# Nanobody designs against a Cof-like hydrolase from Flavobacteriaceae

Target sequence: MDFSNIKLVVTDMDGTLLDSNHKVSDSFYTLHQELKKNNIQFVAASGRPFYSISKKLSLIKNDIIIAAENGAYVVDDNEVILSTPIHNDFLPELFEAIEGFKDIHPVFCSRDKAYIKEKSKNLLNVISQYYTEYEIIKSPNAIIEDIYKIALYHETDSEKYIYPHVQILESKFKAIVSAKNWVDLSRIDSNKGEALKLIQDKYKIKPEETMVFGDYKNDLEMLALAKYSFAMQNAHPDVKKAANYITKTNDENGVEYILKQLIAAKKN

Starting nanobody, numbered sequentially rather than by an antibody scheme: QVQLVESGGALVQPGGSLRLSCAASGFISRFKLLRWYRQAPGKEREWVAGMNNDSGRISYEDSVKGRFTISRDDARNTVYLQMNSLKPEDTAVYYCNVKGKGEYWGQGTQVTVSS

Computed backbone of the complex, before any changes:
């Protein structure tokens, strides 16, 4: 592997850069400073909302590009460069479809907060790990602001117990298994790959100059845009099959393990 | 940095009407969201009505739909809530809310529906 031409590093958050305690390692921040010194752009690309990613990476938030809401909301140098909310005309149909789901808990994701119907302490504890700003509502009709994503939670297996219920919606919406417990519904033309393509075009960066890390099916489009595509060892089997390389698990600092090799290659 | 001042709250008999006003210190056309909330004694604050200036979407809480109408007057920088067929259950402090880059609240105006 020849990392000498890398100009762009993109990583997912949960299951990738974040450990199983949802924390970023101290060593990552040292490695990020070395990326800056070598003029390598860094992108955090996540299903999380912008405010959650910004909080997790508060030490570097002004020095990175953030692709939030699975690519539906992209911020570069404090400027919103992409915003693709779900079309308002489709929201009534979508709200009605998910109303009947059992043991599936929707999170309605807007710019500055998430909206949830459920008051259960267990559910709120899980949801607040990802959506740190939220409001409890009686009905989705109260949500008159833009909705970028509806994240659907199931306590055991999203691919098995959520995805079959939402397949019928894929003619109008993108439905993607974004984690073991999550399926996200978003605008049909929105994904992390579209966000990465926009960034590559803006900075004139080629796939051969791009390094990407991911772990779940919402990462497949962006992995396809990089020659140096890495699946985490803990990744979904489809992601391991799609990526060109495999690294250690998130708990073993698999991102940092590769970044050390990248930085070493730049010093030669 | 935006100030909102509600007015028009009063004591009214069941079946009566009131129009609430929310005067803004700046242009209301700058805000994406214009909303009314209310808080009854001993209850949590609840959303009543809202308007999205970008999409034109207007929405109401189920218990007020068909009785309440949100509107705006850009020339006067004022948001309105027309309340018809008032019921004792509508008794609350009504708050104006606007949201754009920031979110701002008014001080509230008291509506009391009692015979």
């Amino acid at each position: 592997m020849d990392f000498s031409n890398i100009k762009l590093v993109v990583t997912d958050m949960d299951g990738t850069l974040l450990d199983s305690n949802h924390k970023v390692s101290d060593s990552f921040y040292t490695l990020h400073q070395e990326l800056k010194k070598n003029n390598i752009q860094f992108v955090a690309a996540s299903g999380r909302p912008f405010y959650s990613i910004s909080k997790k990476l508060s030490l570097i938030k002004n020095d990175i590009i953030i692709a939030a809401e699975n690519g539906a909301y992209v911020v570069d140098d404090n400027e919103v460069i992409l915003s693709t909310p779900i079309h308002n005309d489709f929201l009534p149909e979508l709200f009605e479809a998910i109303e009947g789901f059992k043991d599936i808990h929707p999170v309605f994701c807007s710019r500055d907060k998430a909206y949830i119907k459920e008051k259960s302490k267990n559910l709120l504890n899980v949801i607040s790990q990802y959506y740190t700003e939220y409001e409890i509502i009686k009905s989705p009709n109260a949500i008159i602001e833009d909705i970028y994503k509806i994240a659907l939670y199931h306590e055991t297996d999203s691919e098995k117990y959520i995805y079959p219920h939402v397949q019928i919606l894929e003619s109008k919406f993108k439905a993607i298994v974004s984690a073991k417990n999550w399926v996200d519904l978003s605008r049909i033309d929105s994904n992390k790959g579209e966000a990465l393509k926009l960034i590559q075009d803006k900075y004139k960066i080629k796939p051969e100059e791009t390094m990407v890390f991911g772990d779940y099916k919402n990462d497949l489009e962006m992995l396809a845009l990089a020659k140096y595509s890495f699946a985490m060892q803990n990744a979904h089997p489809d992601v391991k099959k799609a990526a060109n390389y495999i690294t250690k698990t998130n708990d073993e600092n698999g991102v940092e393990y590769i970044l050390k090799q990248l930085i070493a290659a730049k010093k030669n | 940095q935006v100030q909102l001042v509600e007015s028009g709250g009063a004591l009214v008999q069941p079946g009566g009407s009131l129009r609430l006003s929310c005067a803004a210190s700046g242009f209301i056309s700058r805000f994406k969201l214009l909303r009314w909330y209310r808080q009854a004694p001993g209850k949590e604050r609840e959303w009543v009505a809202g308007m999205n200036n970008d999409s034109g979407r207007i929405s109401y809480e189920d218990s007020v739909k068909g009785r309440f109408t949100i509107s705006r007057d850009d020339a006067r920088n004022t948001v309105y809530l027309q309340m018809n067929s008032l019921k004792p259950e509508d008794t609350a402090v009504y708050y104006c809310n606007v949201k754009g880059k920031g979110e701002y609240w008014g001080q509230g105006t008291q509506v009391t529906v009692s015979s």

All structures and effects on binding described here were computed, not measured, and are best read as plausible estimates.

Design 1. The binder received two swaps in CDR1, L33N and R35S. L33 had rested against the target's I144 and E145, and R35 had also leaned on I144. Predicted affinity decreased sharply relative to the starting nanobody, which remained the running best. The model could not place the variant reliably, so there were no new contacts to interpret. Small polar side chains probably covered the hydrophobic I144 poorly, although the loss could not be divided between the two swaps.

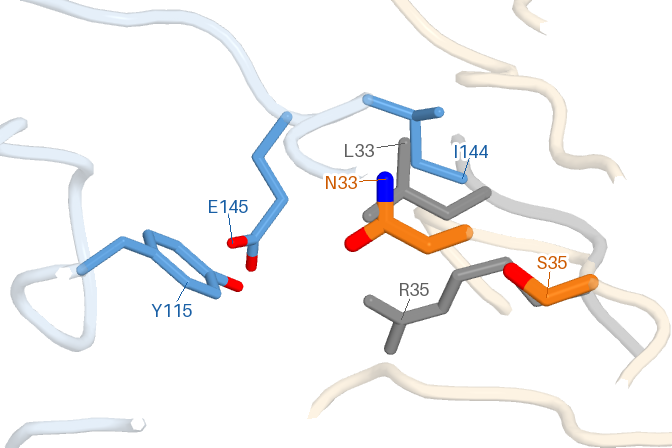
L33N and R35S beside the target's Y115, I144 and E145, with old side chains in gray, new ones in orange and target residues in blue. Only one of the repeated predictions is pictured each time, with dashes for its possible hydrogen bonds; only those that persist from model to model count as bonds in the text.

Design 2. K99E reversed a charge in the binder's CDR3, where the lysine had formed salt bridges with the target's D112 and E145. The result was a predicted gain, and this design became the running best. E99 paired with the target's K113 instead. Elsewhere, the binder's K32 lost its salt bridge to target D146, and S55 lost its hydrogen bond to target N88. The binder's K32 and R35 also came close to like charges, the target's R111 and K113 respectively. Position 99 faced a patch of mixed charge, and the gain despite these costs suggested that accommodating K113 mattered more than pairing with the acids.

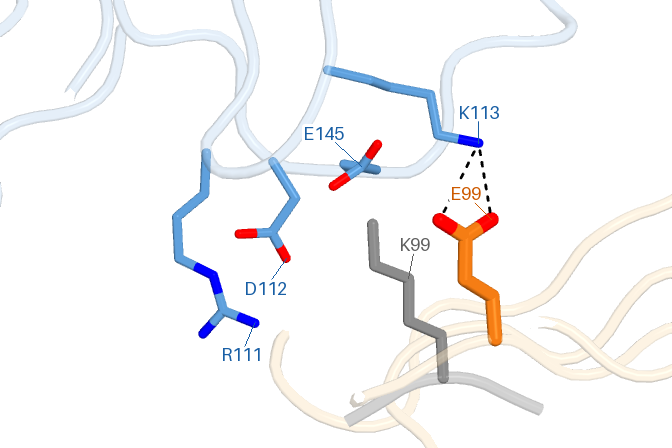
K99E with the target's R111, D112, K113 and E145.

Design 3. S59A removed a hydroxyl from the binder's CDR2, where the serine had hydrogen-bonded to the backbone of the target's N141. The swap was predicted to be harmless but no improvement, and design 2 stayed the running best. A59 only grazed the target's N141 and I144, while the binder's R35 left I144 for a salt bridge with target E135. Either the serine's bond was worth little, or the new charge pair made up for it.

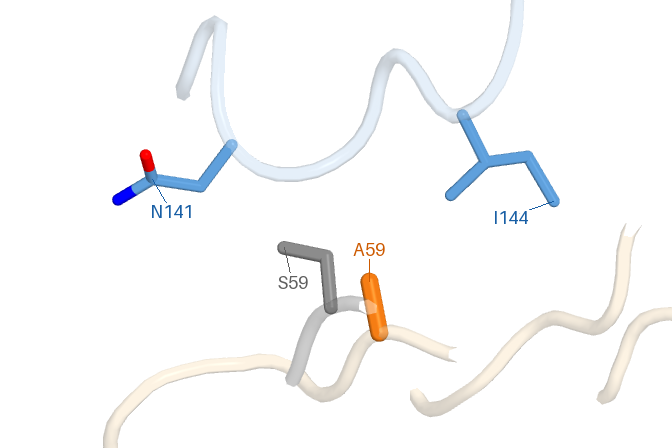
S59A with the target's N141 and I144.

Design 4. S55K and S59N were made together in CDR2. The binder's S55 had only brushed the target's N88 and D146, while S59 held its hydrogen bond to the N141 backbone. Predicted affinity increased, and both swaps were carried forward in the new running best. K55 formed a salt bridge with target D146, and N59 preserved the backbone bond. Nearby, the binder's K32 settled against target E145, R57 hydrogen-bonded to target N88, and R35 moved from I144 to pair with E135. A long, positive side chain reaching an acid that serine had hardly engaged was a plausible source of the gain, but neither swap was tested alone on design 2.

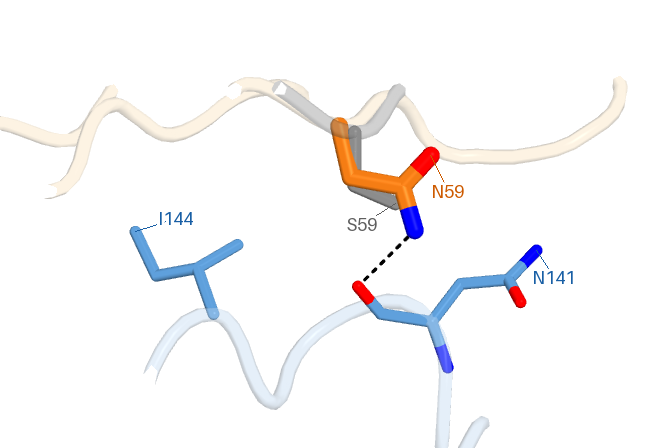
S59N with the target's N141 and I144.

Design 5. R35Q neutralized a CDR1 residue of the binder that had formed a salt bridge with the target's E135 while lying near the like charge of target K113. This swap was expected to reduce affinity and was dropped. Q35 made only glancing contact with target I144, and a new hydrogen bond from the binder's Y60 backbone to target N141 did not offset the change. The arginine's reach and its attraction to E135 apparently outweighed any repulsion from K113.

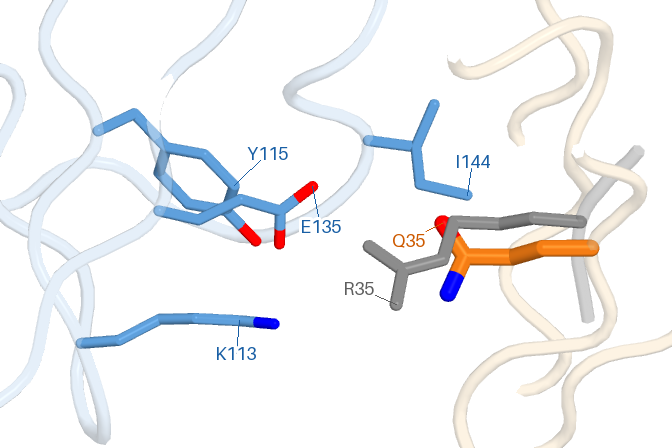
R35Q with the target's K113, Y115, E135 and I144.

Design 6. M51V put a shorter, branched side chain into the binder's CDR2, where methionine had made slight contact with the target's I144. Predicted affinity was essentially unchanged, so design 4 remained the running best. V51 was just as peripheral to I144, and the binder's R57 lost a hydrogen bond to the backbone of target E145 without evident cost. The side chain at position 51 seemed to contribute little to the interface.

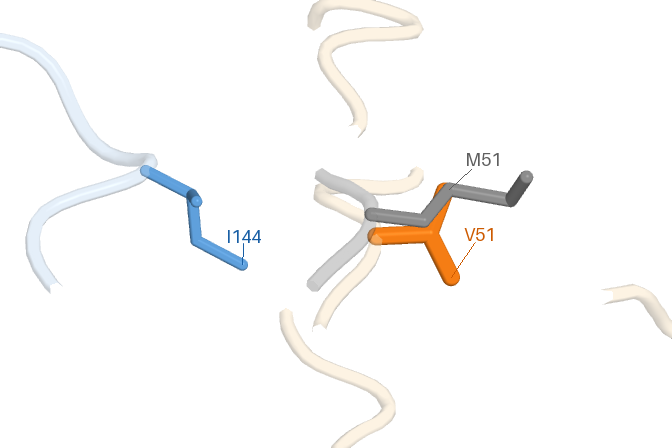
M51V with the target's I144.

Design 7. R35Y placed an aromatic ring where the binder's arginine had paired with the target's E135, close to target K113. A large predicted loss followed, and the swap was discarded. Y35 did lie against target I144, but it could not replace the salt bridge, and the binder's K32 lost both its packing and its charge pairing with target E145. K32 also moved away from the like charge of target R111, which was evidently not enough relief. The rigid ring may have displaced CDR1 as well as removing a useful charge, which would explain why tyrosine fared worse than glutamine.

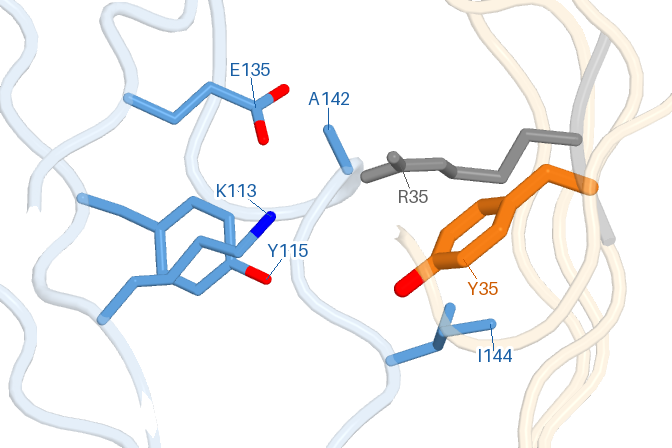
R35Y with the target's K113, Y115, E135, A142 and I144.

Design 8. L33I changed only the branching of the binder's CDR1 leucine, which had nestled against the target's I144 and E145. Predicted affinity fell steeply, leaving design 4 as the running best. I33 touched the same target residues, but the binder's K32 came away from target E145 and R35 lost its salt bridge to target E135. The binder's E99 also ended up near the target's acidic D112 and E145. Isoleucine branches closer to the backbone than leucine, and that difference probably shifted the fit enough to spoil the surrounding charge pairs. Hydrophobicity alone did not appear sufficient here.

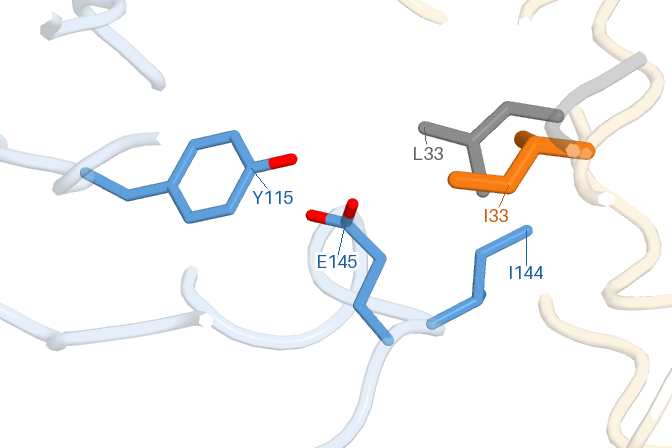
L33I with the target's Y115, I144 and E145.

Design 9. R57Q and N59R in effect moved an arginine along the binder's CDR2. R57 had lain against the target's I144 and hydrogen-bonded to N88 and the backbone of E145, while N59 had bonded to the backbone of N141. The pair was predicted to be harmful and was not kept. Q57 only skimmed the target's N88 and I144. R59 gave up the N141 bond, bonded to the backbone of target I143 and rested on I144, which the binder's R35 now touched too. The relocated arginine apparently failed to replace what the original pair had supplied, though either swap could have caused the loss.

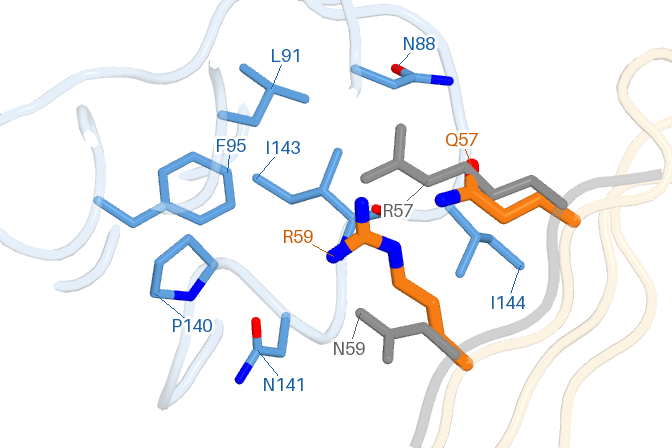
R57Q and N59R with the target's N88, L91, F95, P140, N141, I143 and I144.

Design 10. N59S and E99K restored two of the binder's starting residues while leaving K55 in place. N59 had bonded to the backbone of the target's N141, and E99 had paired with target K113 near the like charge of E135. Predicted affinity decreased, and the running best did not change. S59 kept the backbone bond, and K99 regained its salt bridges with the target's D112 and E145. The binder's K32 lost its hold on E145, and R35 traded its E135 salt bridge for contacts with the target's Y115 and I144, while the binder's Y37 touched E135. Given design 2, the lysine was the likelier cause, perhaps because it sat poorly beside K113 and competed with K32 for E145.

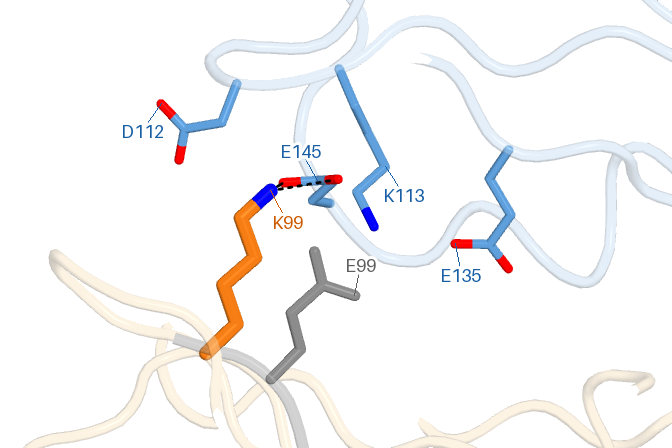
E99K with the target's D112, K113, E135 and E145.

Design 11. L33Y enlarged a CDR1 side chain of the binder, and R57G removed one from CDR2. L33 had contacted the target's I144 and E145, while R57 had covered I144 and bonded to N88 and the E145 backbone. The combination was expected to reduce affinity greatly and was set aside. No trustworthy arrangement of the complex emerged. Tyrosine may have been too large for a site that had not accepted even isoleucine, and glycine would have left I144 less covered, but the two effects could not be separated.

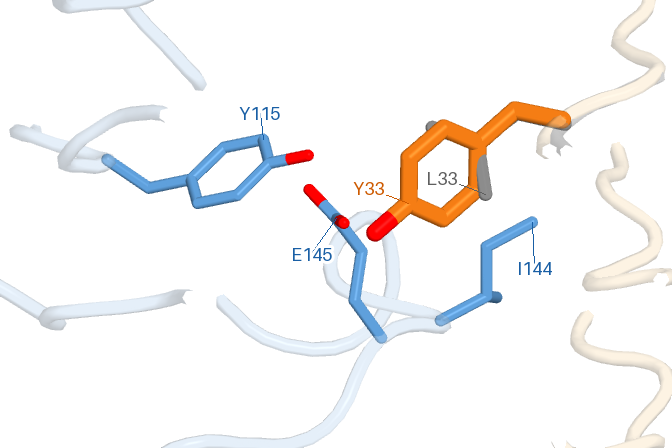
L33Y, laid onto the earlier design's pose, with the target's Y115, I144 and E145.

Design 12. G50D added a short acidic side chain in the binder's CDR2, where glycine had been just within reach of the target's I144. It brought a large predicted loss, and design 4 stayed the running best. The model found no dependable way to dock the variant. The glycine's slight contact may have reflected a tight space with no room for a side chain, and burying a charge beside I144 could have added to the cost.

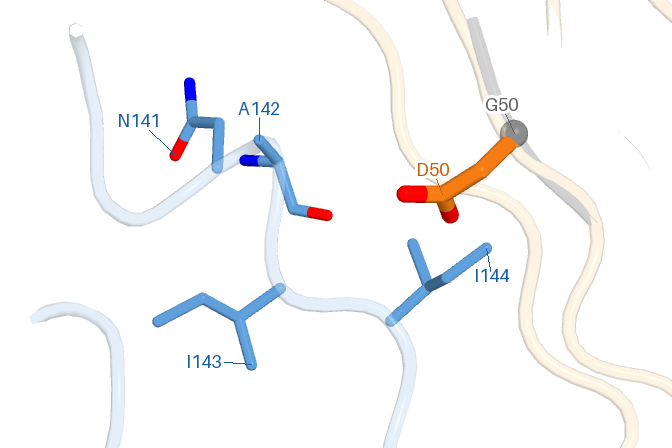
G50D, laid onto the earlier design's pose, with the target's N141, A142, I143 and I144.

Design 13. E99Y replaced the binder's CDR3 glutamate, which had formed a salt bridge with the target's K113 but lay near the acidic target E135. The swap was predicted to be helpful, and this design became the running best. Y99 rested against K113, and the binder's Y60 backbone gained a hydrogen bond to target N141. An aromatic ring can lie along a lysine's hydrocarbon stem without repelling nearby acids. That offered one explanation for all the residues tried here: lysine conflicted with K113, glutamate engaged it at an electrostatic cost, and tyrosine engaged it without that cost.

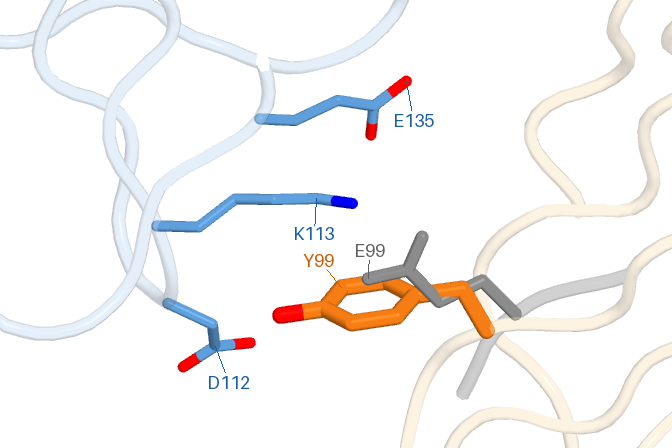
E99Y with the target's D112, K113 and E135.

Design 14. G50L put a bulky hydrophobic side chain in place of the binder's CDR2 glycine, which had only marginal contact with the target's I144. Predicted affinity dropped far below that of design 13, and the glycine was retained. The placement of this variant was too uncertain to yield contacts. Since aspartate and leucine had both fared badly, lack of room, or a need for glycine's backbone flexibility, seemed a better explanation than charge.

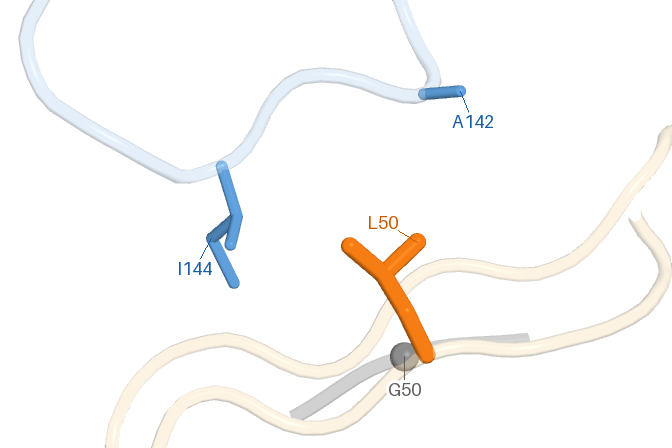
G50L with the target's A142 and I144.

Design 15. R57K kept the positive charge at a well-connected CDR2 position of the binder. In the running best, R57 lay against the target's I144 and E145, hydrogen-bonded to N88 and the E145 backbone, and formed a salt bridge with D146. There was no clear predicted gain or loss, and the swap was not adopted. K57 still covered I144 and bonded to the backbone of target I143, but made none of the arginine's other contacts. A long, positive side chain lying across I144 may have mattered more than any particular polar partner.

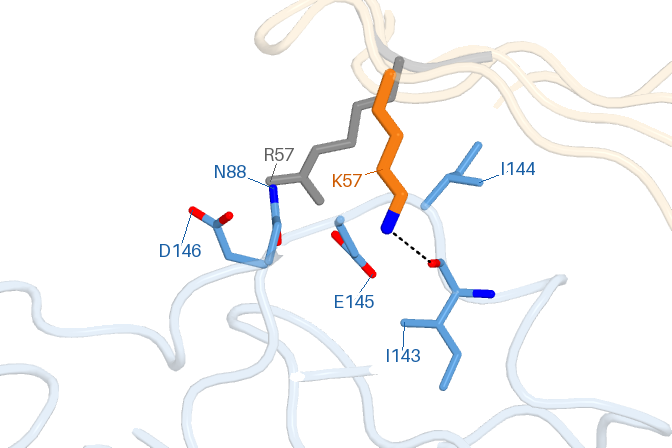
R57K with the target's N88, I143, I144, E145 and D146.

Design 16. M51L returned to the binder's CDR2 methionine at the fringe of the target's I144. Predicted affinity stayed about level, and the running best was unchanged. L51 approached I144 as lightly as methionine and valine had, again suggesting a position tolerant of different hydrophobic shapes.

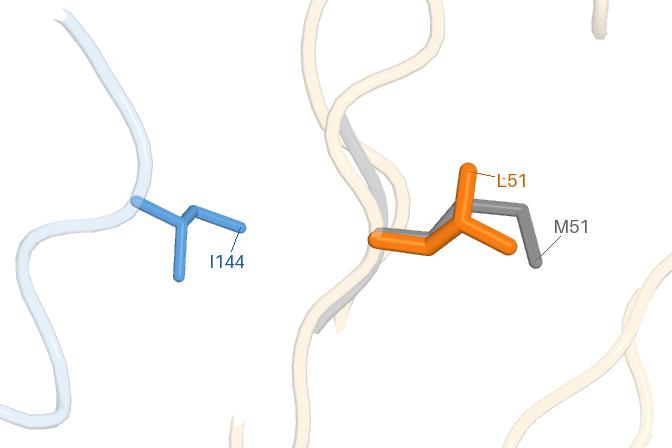
M51L with the target's I144.

The best design overall was design 13, which differed from the start by S55K, S59N and K99Y, the last reached by way of glutamate. Its predicted affinity was far higher than the starting nanobody's, and its interface was modelled with confidence.

Final sequence: QVQLVESGGALVQPGGSLRLSCAASGFISRFKLLRWYRQAPGKEREWVAGMNNDKGRINYEDSVKGRFTISRDDARNTVYLQMNSLKPEDTAVYYCNVYGKGEYWGQGTQVTVSS

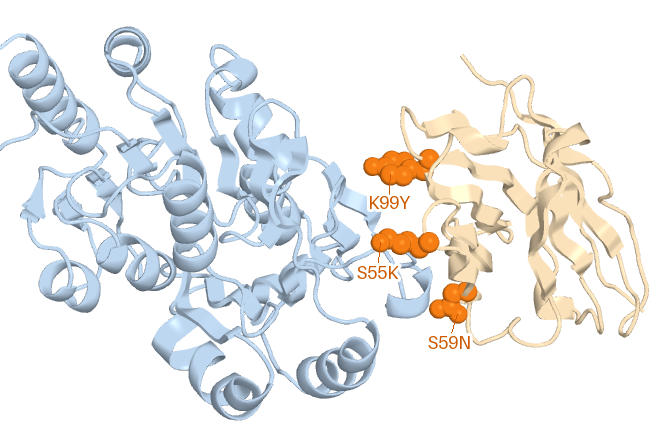
The whole final complex, with the target in pale blue, the binder in pale orange and the side chains that differ from the start as orange spheres.

Taken together, the predictions favored a close fit around the target's I144, surrounded by well-placed polar contacts. On the binder, that meant leucine at 33, glycine at 50 and a long positive residue, arginine or lysine, at 57. They also favored arginine at 35 to reach target E135, and a neutral aromatic at 99 to lie against target K113. Lysine at 55, paired with target D146, and asparagine at 59, bonded to the target's N141 backbone, were favored in combination. Position 51 accepted methionine, valine or leucine, and position 59 had tolerated alanine in an earlier design.

Other binder residues supported the modelled interface but were never varied. K32 paired with target E145, and N52 bonded to the backbone of target I144. In the framework, Y37 bonded to target E135, E44 and E46 paired with the target's K119 and K138, W47 lay against target N141 and A142, and D62 and the Y60 backbone bonded to N141.

The predictions argued against adding a side chain at binder position 50, reshaping L33 even conservatively, neutralizing R35 or returning lysine to position 99. Swaps that broke the pairings of binder K32 with target E145 and binder R35 with target E135 were disfavored even when they created new contacts of their own.